How a two-helix minibinder meets the surface of TsaB

The surface in question is a patch of helices and nearby loops on bacterial TsaB, the dimerization subunit of the enzyme complex that makes the threonylcarbamoyladenosine modification on tRNA. Its middle is greasy, and positive and negative side chains are dotted around it. The binder is a minibinder of 66 residues that lays two helices across this patch. All structures and outcomes here are computed, not measured; they are plausible, but they remain predictions, and whether any design truly binds is unknown.

Target sequence, TsaB: MTVLGIETSTVTCAVALVKNGDLLAEYRHKQAKIHAEILPGLVDNLMKTADISWSEIDGIGVSAGPGSYTGLRIGMSLAKGLAFAHDLPIVGVPTMESIAYSLRGVYDNIVIVLPSRRGEVYAGVFSTEGEELQVLQEAQAVMIADFSQWAHNFKFLAGPGARVLLESGIENIEFVPQQLWQMGALNVALLAAAKFHKGQADNLDALEPNYVKPFYTTAKI

Starting binder sequence: RRRRLSDEERDRALLRTLRALALEFEERADKIEEDGGDDGDRDRRLAKANAEFDQKFMRPARRLFQ

Here is the predicted structure of the unmutated complex.
Amino acid sequence: MTVLGIETSTVTCAVALVKNGDLLAEYRHKQAKIHAEILPGLVDNLMKTADISWSEIDGIGVSAGPGSYTGLRIGMSLAKGLAFAHDLPIVGVPTMESIAYSLRGVYDNIVIVLPSRRGEVYAGVFSTEGEELQVLQEAQAVMIADFSQWAHNFKFLAGPGARVLLESGIENIEFVPQQLWQMGALNVALLAAAKFHKGQADNLDALEPNYVKPFYTTAKI
Amino acid sequence: RRRRLSDEERDRALLRTLRALALEFEERADKIEEDGGDDGDRDRRLAKANAEFDQKFMRPARRLFQ
């Protein structure tokens, strides 16, 4: 099974090809506001350098968020267009799940943090004990001032939002070394391949990025 | 309208058109963020723009590959 992975939910723009669980090739480019400019070229180059035709692709995995509003739209739109053009199944992969996937078997429970608006981070909690990731706490916006209380039961933190929390002077949590959770498309492709092996795919027309869920707006209704 | 294209030409035309739409969406999203307003109004405007562009993003694939 050969799967194309696309990751655009953060400042990292990445594409990967995975065949039978093995990484064939991956490109990663970390730069703000460049996804629209380079992503199509990265896909084209990936296919050419791996000597893989679209007829050999069995499916597309794409980061579904939460994350960068514009980055998610660019990656999702490219993935949906390619899936339609080549009659391929598509799977949206939660961004925090793809980050947590590299940490399986290393940490018990882990807080995954993404950047958000000023004064807040977007955070979720995953169990990494089993073969499969389990969501212990759904992704939500958390004020930086409240984060220590929100995360008081957890010891380990990873993800692109870690720098914001580190700069805030947060204590009583260990920051997982960045080398262990670098953003990329490999985990997006692997997680999508696992779903394709189970005969699971998303509806192309219904698939949308998961943007920040503002729980505080429901309090005003 | 369009002439017959090779498979490679159609793939490149798709990628080029999707890139142009993505850049257009990025500009609109940046303006919504810059114009201010409360967070609820901004989120609604961003969601509306996103829904509008989602419909636009599928058009090139349908034209080139149907």

On the target, Ala36, Pro40, Ile74, Leu78, Gly81, Phe84 and Ala85 offer nonpolar contact. Arg73, Lys80 and Arg117 bring positive charge, while Glu37, Asp44 and Glu208 bring negative charge. In the starting model, binder helix 1 lies near Ala36, Pro40 and Thr70, and helix 2 runs from Arg117 past Tyr69 and Arg73 to Phe84. Each design below changes the parent sequence, meaning the best design so far.

1. Q: Three mutations arrive together: L14I, F25E and D43T. In the parent sequence, the binder's Leu14 lightly grazes the target's Gly81, Leu82 and Ala85, Phe25 rests against Thr70 and Arg73, and Asp43 forms a salt bridge with Arg117. Can we order this variant without worrying about losing binding?
A: No, binding is predicted to drop sharply, and the parent sequence stays. The model finds no reliable placement for the new side chains. A likely factor is that threonine has no charge to offer Arg117 and glutamate gives up the aromatic surface of Phe25, but the three changes can't be separated.

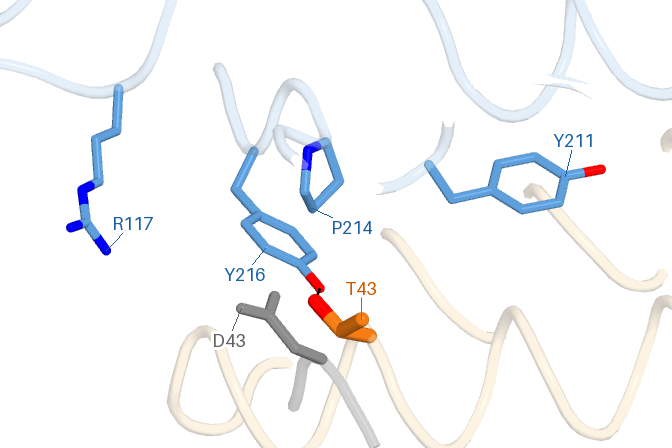
Close-up of D43T, with the old side chain in gray, the new one in orange and target residues Arg117, Tyr211, Pro214 and Tyr216 in blue. Here and below, any dashes link polar atoms that lie close in one sampled model; a bond that most other predictions lack is treated as absent in the text.

2. Q: Now take E26N with A61L. Binder Glu26 sits on helix 1 against the target's Thr70; Ala61, on helix 2, touches Gly81 and Phe84. Pick the right word for this variant's binding: stronger or weaker?
A: Weaker, and by a large margin, according to the prediction. The parent sequence stays. Again the model gives no dependable pose, so there are no new contacts to read. Leucine is much bulkier than alanine and may crowd the surface near Gly81, though the loss of Glu26's charge could matter too.

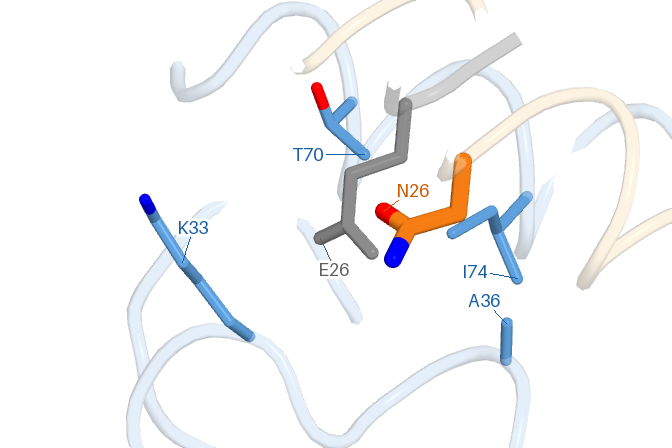
Close-up of E26N beside target residues Lys33, Ala36, Thr70 and Ile74.

3. Q: The next design combines D39E, D43E and N50G, all on helix 2. Asp39 only brushes the target's Arg117, while Asp43 holds it in a salt bridge. Asn50 lies against Tyr69 and Arg73 and hydrogen-bonds to Arg73 and Tyr211. Is this variant worse at binding than the parent sequence?
A: No, it is predicted to be better, so all three mutations carry forward. Glu43 keeps the salt bridge, as expected when one acid replaces another. Glu39 makes no steady contact, and Gly50 has only a faint touch on Tyr69 and Arg73. Asp54 is also no longer close to the target's like-charged Glu208. On balance the contacts don't explain the gain, and no single mutation can claim it.

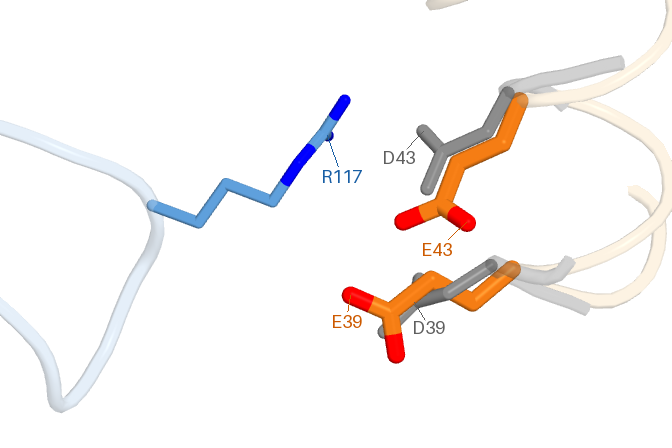
Close-up of D43E and D39E near target residue Arg117, with the old binder laid onto the new pose.

4. Q: Here is a single mutation, L18N. Leu18, on helix 1, rests against the target's Leu78. Could the change boost the binder's hold on the target?
A: Yes, it likely boosts binding in the prediction, and Asn18 joins the parent sequence. Asn18 still meets Leu78, and Phe57 now reaches Gly81. Yet other contacts fade: Phe25 with Tyr69, Glu26 with Ile74, and the salt bridge between Glu43 and Arg117. Asp54 is again near Glu208. The gain belongs to this mutation, but the contacts don't show why; a polar side chain is evidently acceptable here.

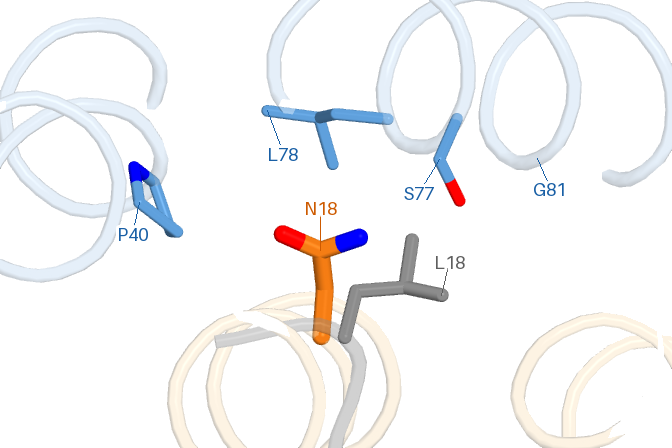
Close-up of L18N with target residues Pro40, Ser77, Leu78 and Gly81.

5. Q: D54E and A61V come as a pair on helix 2. Asp54 forms a salt bridge with the target's Arg73 and hydrogen-bonds to Ser77, with like-charged Glu208 close by. Ala61 makes slight contact with Phe84. For binding, is this an upgrade or a downgrade?
A: An upgrade, by prediction, and both mutations are kept. Glu54 forms salt bridges with both Arg73 and Lys80, lies against them and Ser77, and keeps the hydrogen bond to Ser77, still near Glu208. Val61 now sits against Gly81. Elsewhere, Glu43 regains its salt bridge with Arg117 and Met58 gains contact with Lys80 and Gly81, while Arg19 loses Pro40 and Leu46 loses a backbone hydrogen bond to Tyr69. The longer acid probably helps by serving two positive charges, though Val61 may share the credit.

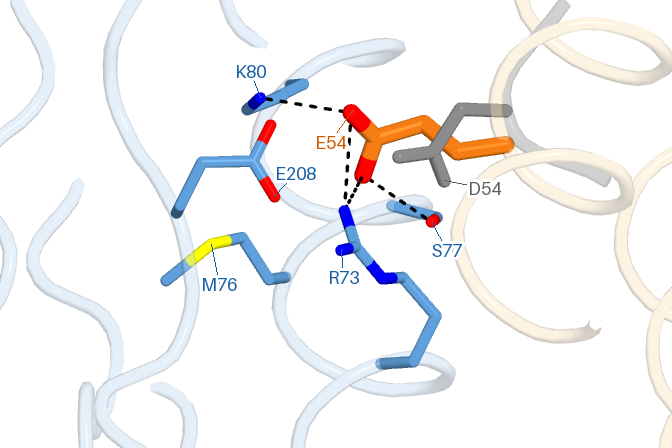
Close-up of D54E among target residues Arg73, Met76, Ser77, Lys80 and Glu208.

6. Q: A51R puts a long, positive side chain on helix 2, where Ala51 has only a marginal contact with the target's Arg73. Will it let the binder engage the target more strongly?
A: No, about as strongly, the prediction says, and the parent sequence stays. Arg51 has equally slight contact with Arg73 and now with Glu208. No salt bridge to Glu208 forms, which may be why the added charge buys nothing.

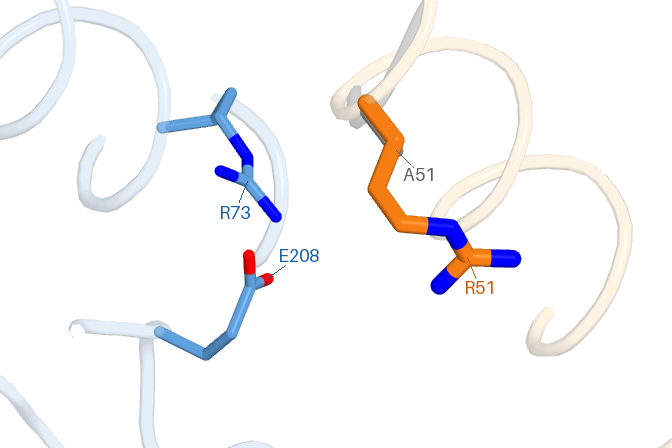
Close-up of A51R near target residues Arg73 and Glu208.

7. Q: E52R reverses a charge at a helix 2 position with no steady contact to the target. Can we order it without worrying about losing binding?
A: Yes, binding is predicted to hold steady, with no improvement to carry forward. Arg52 makes no steady contact either. The side chain appears to lie outside the interface, so even a full charge reversal has little to act on.

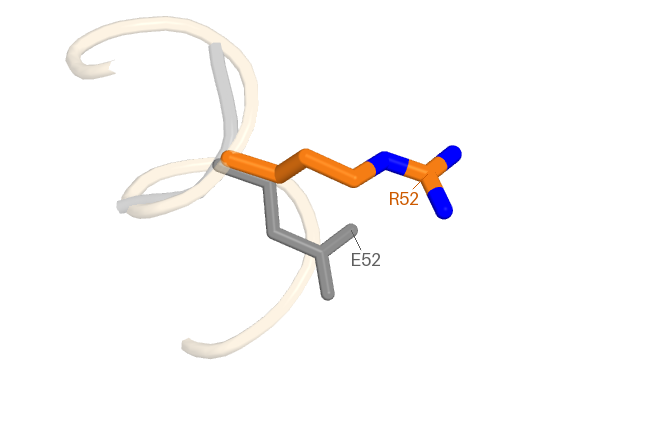
Close-up of E52R, where no target residue is close enough to be drawn.

8. Q: R10K, D11L and F65Y are made together. Arg10 has no steady contact, Asp11 hydrogen-bonds to the target's His86, and Phe65 lies against Phe84 and Ala85. Is the binding stronger or weaker?
A: Neither; it is predicted to be about equal, and the parent sequence stays. Lys10 remains free of the target. Leu11 trades the hydrogen bond for slight contact with Trp54, Leu82 and His86. Tyr65 keeps both of its neighbors, as one might expect from another aromatic ring. Arg12 gains a salt bridge with the target's Asp44, without a visible benefit overall.

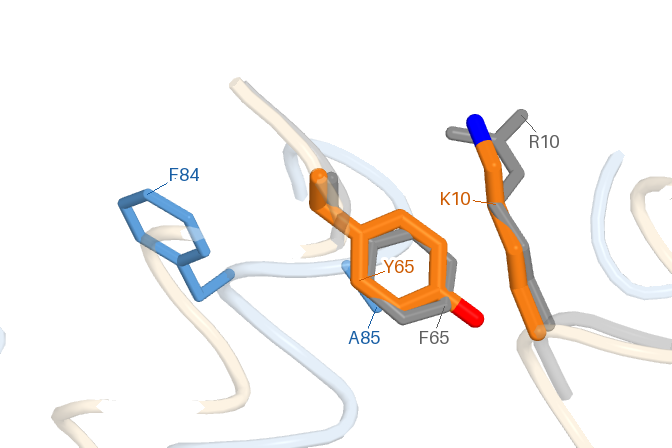
Close-up of F65Y and R10K with target residues Phe84 and Ala85.

9. Q: L23G, E39Q and F65Y form the next set. Leu23 covers part of the target's Ala36 and Glu37, Glu39 both touches Arg117 and forms a salt bridge with it, and Phe65 sits on Phe84 and Ala85. Is this variant worse than the parent sequence?
A: No, it is predicted to be equivalent, so nothing carries forward. Gly23 keeps only a trace of contact with Ala36. Gln39, being neutral, loses the salt bridge but still touches Arg117, and Tyr65 holds Phe84 and Ala85. Ala29 gains Thr70 and Ala47 gains Tyr69, which may offset part of the loss. Glu43 also still pairs with Arg117.

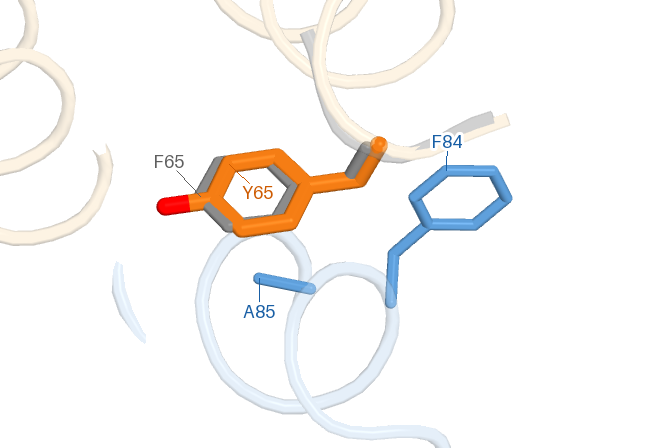
Close-up of F65Y against target residues Phe84 and Ala85.

10. Q: L46I swaps one greasy side chain for another of the same size but a different shape. Leu46 rests on the target's Tyr69. Could this boost binding?
A: No, binding likely stays level in the prediction, and Leu46 remains in the parent sequence. Ile46 has only light contact with Tyr69 and Thr70, but neighboring Ala47 now meets Tyr69. That substitution of one contact for another may explain the even result.

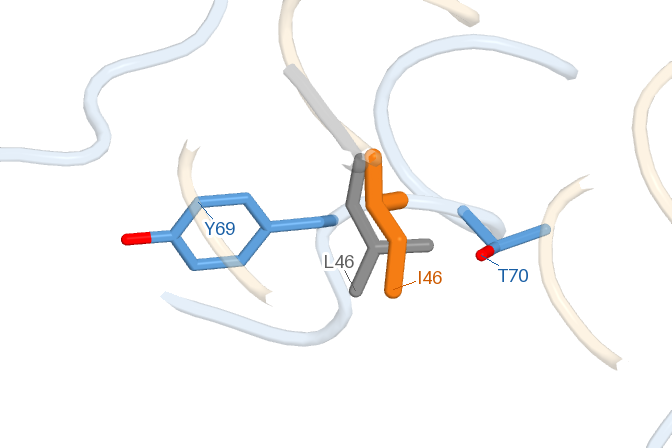
Close-up of L46I near target residues Tyr69 and Thr70.

11. Q: E27A removes a charge from helix 1, at a position with no steady contact to the target. Is it an upgrade or a downgrade?
A: Neither; the prediction calls it a sideways move, and the parent sequence stays. Ala27 doesn't meet the target any more than Glu27 does, so the lost charge probably has no close partner to miss it.

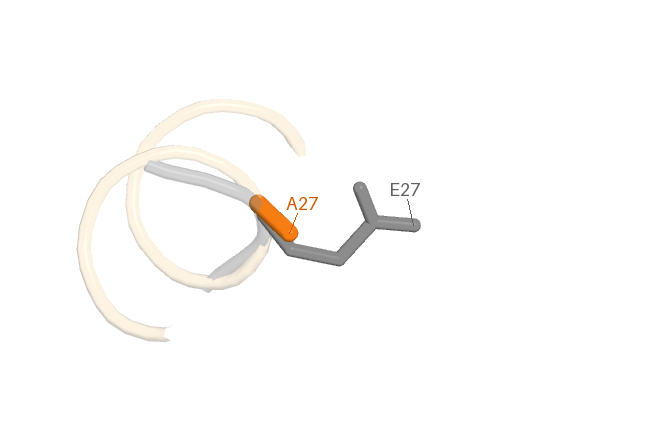
Close-up of E27A, where no target residue is close enough to be drawn.

12. Q: L15Y, N18H and G50A all add bulk. Leu15 lies against the target's Pro40 and Asp44, Asn18 against Leu78, and Gly50 only skims Arg73. Will the trio let the binder engage the target more strongly?
A: No, about as strongly, by prediction, and none of the three is kept. The new contacts are many: Tyr15 adds Val43, Ala50 touches Tyr69 and Arg73, and His18 reaches Pro40, Ile74, Ser77 and Leu78, with hydrogen bonds to Ser77 and to the backbone of Ile74 and Leu78. Arg19 gains a salt bridge with Glu37, and Phe57 gains Leu78. But Phe53 loses Arg73, and Glu54 loses both its contact and its salt bridge there. The gains and losses may roughly cancel.

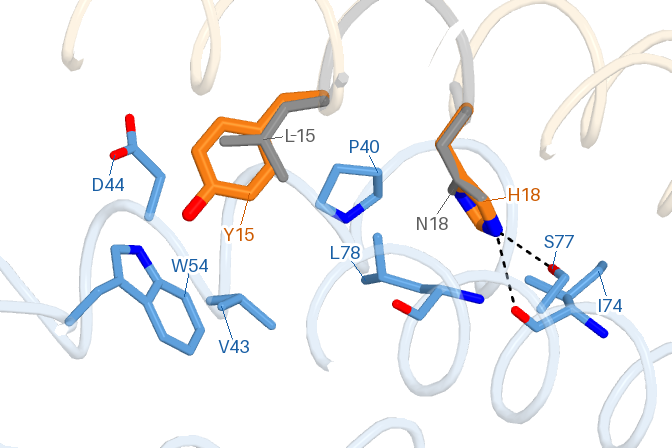
Close-up of N18H and L15Y with target residues Pro40, Val43, Asp44, Trp54, Ile74, Ser77 and Leu78.

13. Q: R4G falls in a loop with no steady contact to the target, and L14M falls on helix 1, where Leu14 meets Leu82. Can we order this pair without worrying about losing binding?
A: Yes, binding is predicted to hold steady; the parent sequence stays. Gly4 remains clear of the target. Met14 touches Gly81 and Ala85 as well as Leu82, Ala29 gains Thr70, and Val61 gains Phe84. Methionine is nonpolar like leucine, which fits the unchanged result, although the extra contacts bring no predicted gain.

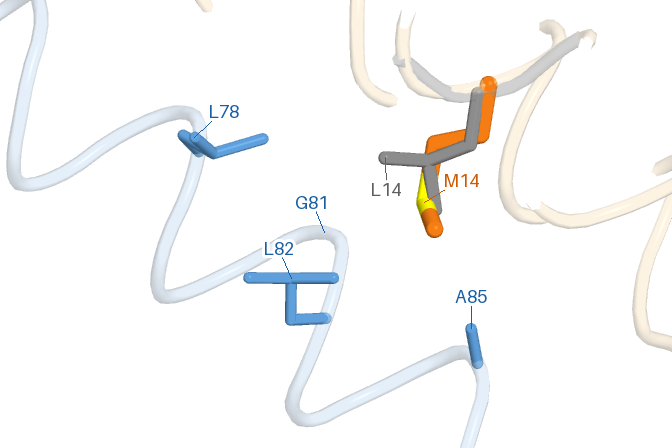
Close-up of L14M among target residues Leu78, Gly81, Leu82 and Ala85.

14. Q: L14I, F53E and E54D come together. Leu14 touches the target's Leu82. Phe53 covers Arg73, Ile74 and Ser77. Glu54 forms salt bridges with Arg73 and Lys80, hydrogen-bonds to Ser77 and lies near Glu208. Is the binding stronger or weaker?
A: Weaker, with a large predicted drop, so the parent sequence stays. Glu53 has no steady contact, and Ile14 has just a slight one with Leu82 and Ala85. Asp54 keeps its salt bridges and hydrogen bond but no longer lies against Ser77 and Lys80. Val61 loses Gly81. Small gains by Glu26 and Ala29 at Thr70, and a backbone hydrogen bond from Gly50 to Arg73, don't make up for this. Losing the broad aromatic surface of Phe53 is a plausible main cause, but it isn't isolated.

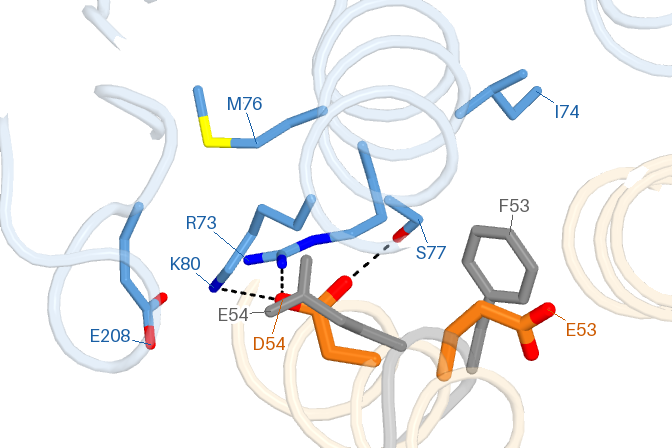
Close-up of E54D and F53E with target residues Arg73, Ile74, Met76, Ser77, Lys80 and Glu208.

15. Q: D11L now stands alone. Asp11 hydrogen-bonds to the target's His86. Is the variant worse than the parent sequence?
A: No, it is predicted to be equivalent, and Asp11 stays. Leu11 gives up the hydrogen bond for slight contact with Trp54, Leu82 and His86, while Leu14 gains Gly81 and Val61 gains Phe84. Nonpolar contact may stand in for the lost polar one.

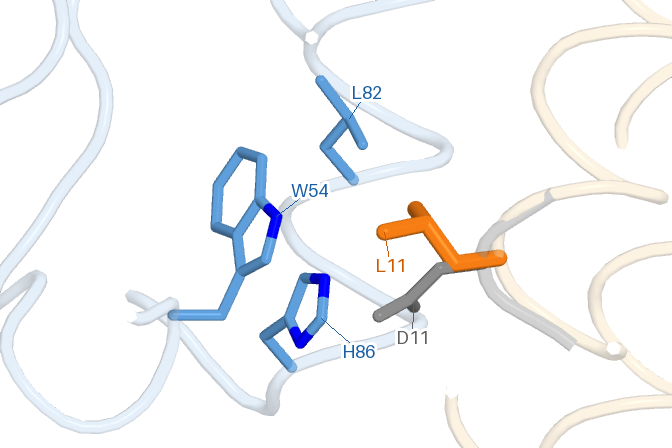
Close-up of D11L near target residues Trp54, Leu82 and His86.

16. Q: G36Y places a large aromatic residue in the loop between the helices, where Gly36 has no steady contact with the target. Could it boost binding?
A: No, binding likely stays level in the prediction, and Gly36 is retained. Tyr36 finds no steady contact either. Ala29 gains Thr70, while Glu39 loses its contact and salt bridge with Arg117. An aromatic ring can add little direct contact where no target surface is within reach.

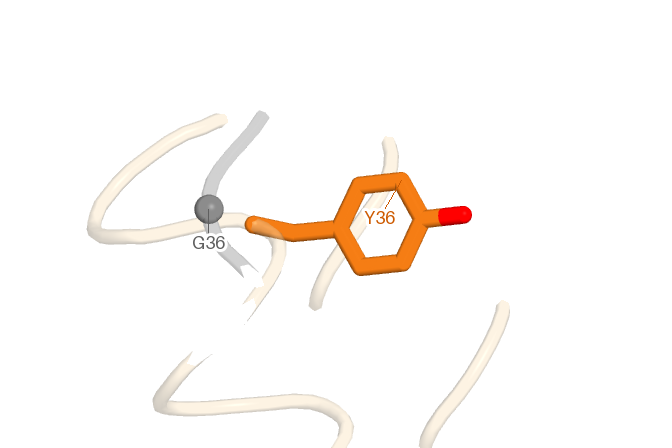
Close-up of G36Y, where no target residue is close enough to be drawn.

17. Q: L14Y, R19H and E43A are combined. Leu14 meets the target's Leu82, Arg19 hydrogen-bonds to the backbone of Glu37, and Glu43 touches Tyr69 and forms a salt bridge with Arg117. Upgrade or downgrade?
A: A downgrade, and a large one by prediction; the parent sequence stays. Tyr14 loses steady contact altogether. His19 keeps the hydrogen bond and also touches Glu37, so that position looks less suspect. Ala43 has little more than a trace of Tyr69 and no charge for Arg117. Asp11 gains a hydrogen bond to Trp54. The lost salt bridge and the displaced residue 14 are both reasonable suspects.

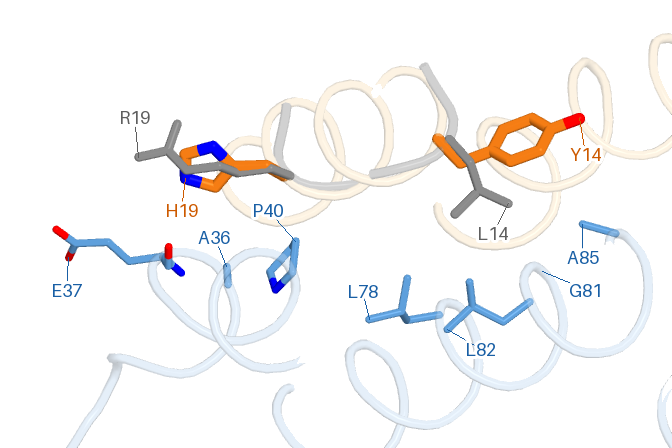
Close-up of L14Y and R19H with target residues Ala36, Glu37, Pro40, Leu78, Gly81, Leu82 and Ala85.

18. Q: R19M, F57L and F65N make another trio. Arg19 hydrogen-bonds to the backbone of the target's Glu37, Phe57 rests on Ser77 and Gly81, and Phe65 on Phe84 and Ala85. Will it let the binder engage the target more strongly?
A: No, far less strongly, the prediction says, and the parent sequence stays. Met19 touches Glu37 and Pro40 but has lost the hydrogen bond. Leu57 meets Ser77 and Leu78 rather than Gly81, and Asn65 has no steady contact. Asp11, Leu14 and Ala22 lose His86, Leu82 and Ile74 in turn, while Arg44 gains Tyr216 and Met58 gains Leu204. Replacing aromatic Phe65 with a small polar residue probably hurts, but the trio can't be untangled.

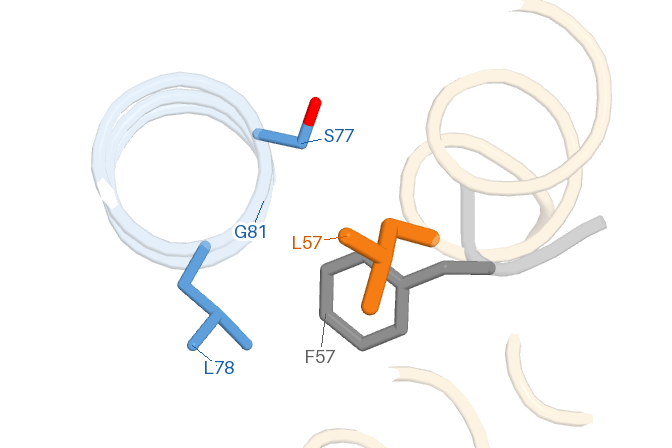
Close-up of F57L with target residues Ser77, Leu78 and Gly81.

The best design overall is therefore the one from paragraph 5. It carries D39E, D43E, N50G, L18N, D54E and A61V, and its predicted binding is far better than the starting design's.

Final binder sequence: RRRRLSDEERDRALLRTNRALALEFEERADKIEEDGGDEGDRERRLAKAGAEFEQKFMRPVRRLFQ

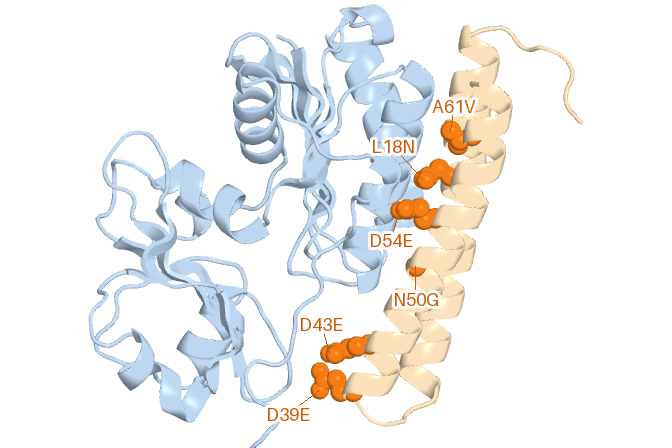
The whole final complex, with the target in pale blue, the binder in pale orange and the side chains that differ from the start as orange spheres.

What does this target want from a binder? The predictions favor a greasy, largely aromatic strip on helix 2, with acids placed to meet the target's positive charges. Phe53, Phe57 and Phe65 cover the stretch from Arg73 to Ala85. Tyrosine also serves at 65, while the sets containing F53E, or F57L with F65N, fare much worse. At 54, glutamate suits Arg73 and Lys80 well. At 43, keep an acid for Arg117, since both sets that remove it lose heavily. Position 39 looks more forgiving, as glutamine is tolerated there.

On helix 1, Leu14 can become methionine, but isoleucine and tyrosine appear only in losing sets. Position 18 favors asparagine over leucine and accepts histidine. Phe25 is best left alone, because its only replacement, a glutamate, belongs to a failing set. Position 11 takes either aspartate or leucine. At 61, valine belongs to a winning pair and the larger leucine to a losing one, so modest size seems wise. Positions 27 and 52, away from the target, offer little to gain. Above all, avoid stripping out aromatic contact or the acid facing Arg117, and remember that where mutations came together, the blame remains shared.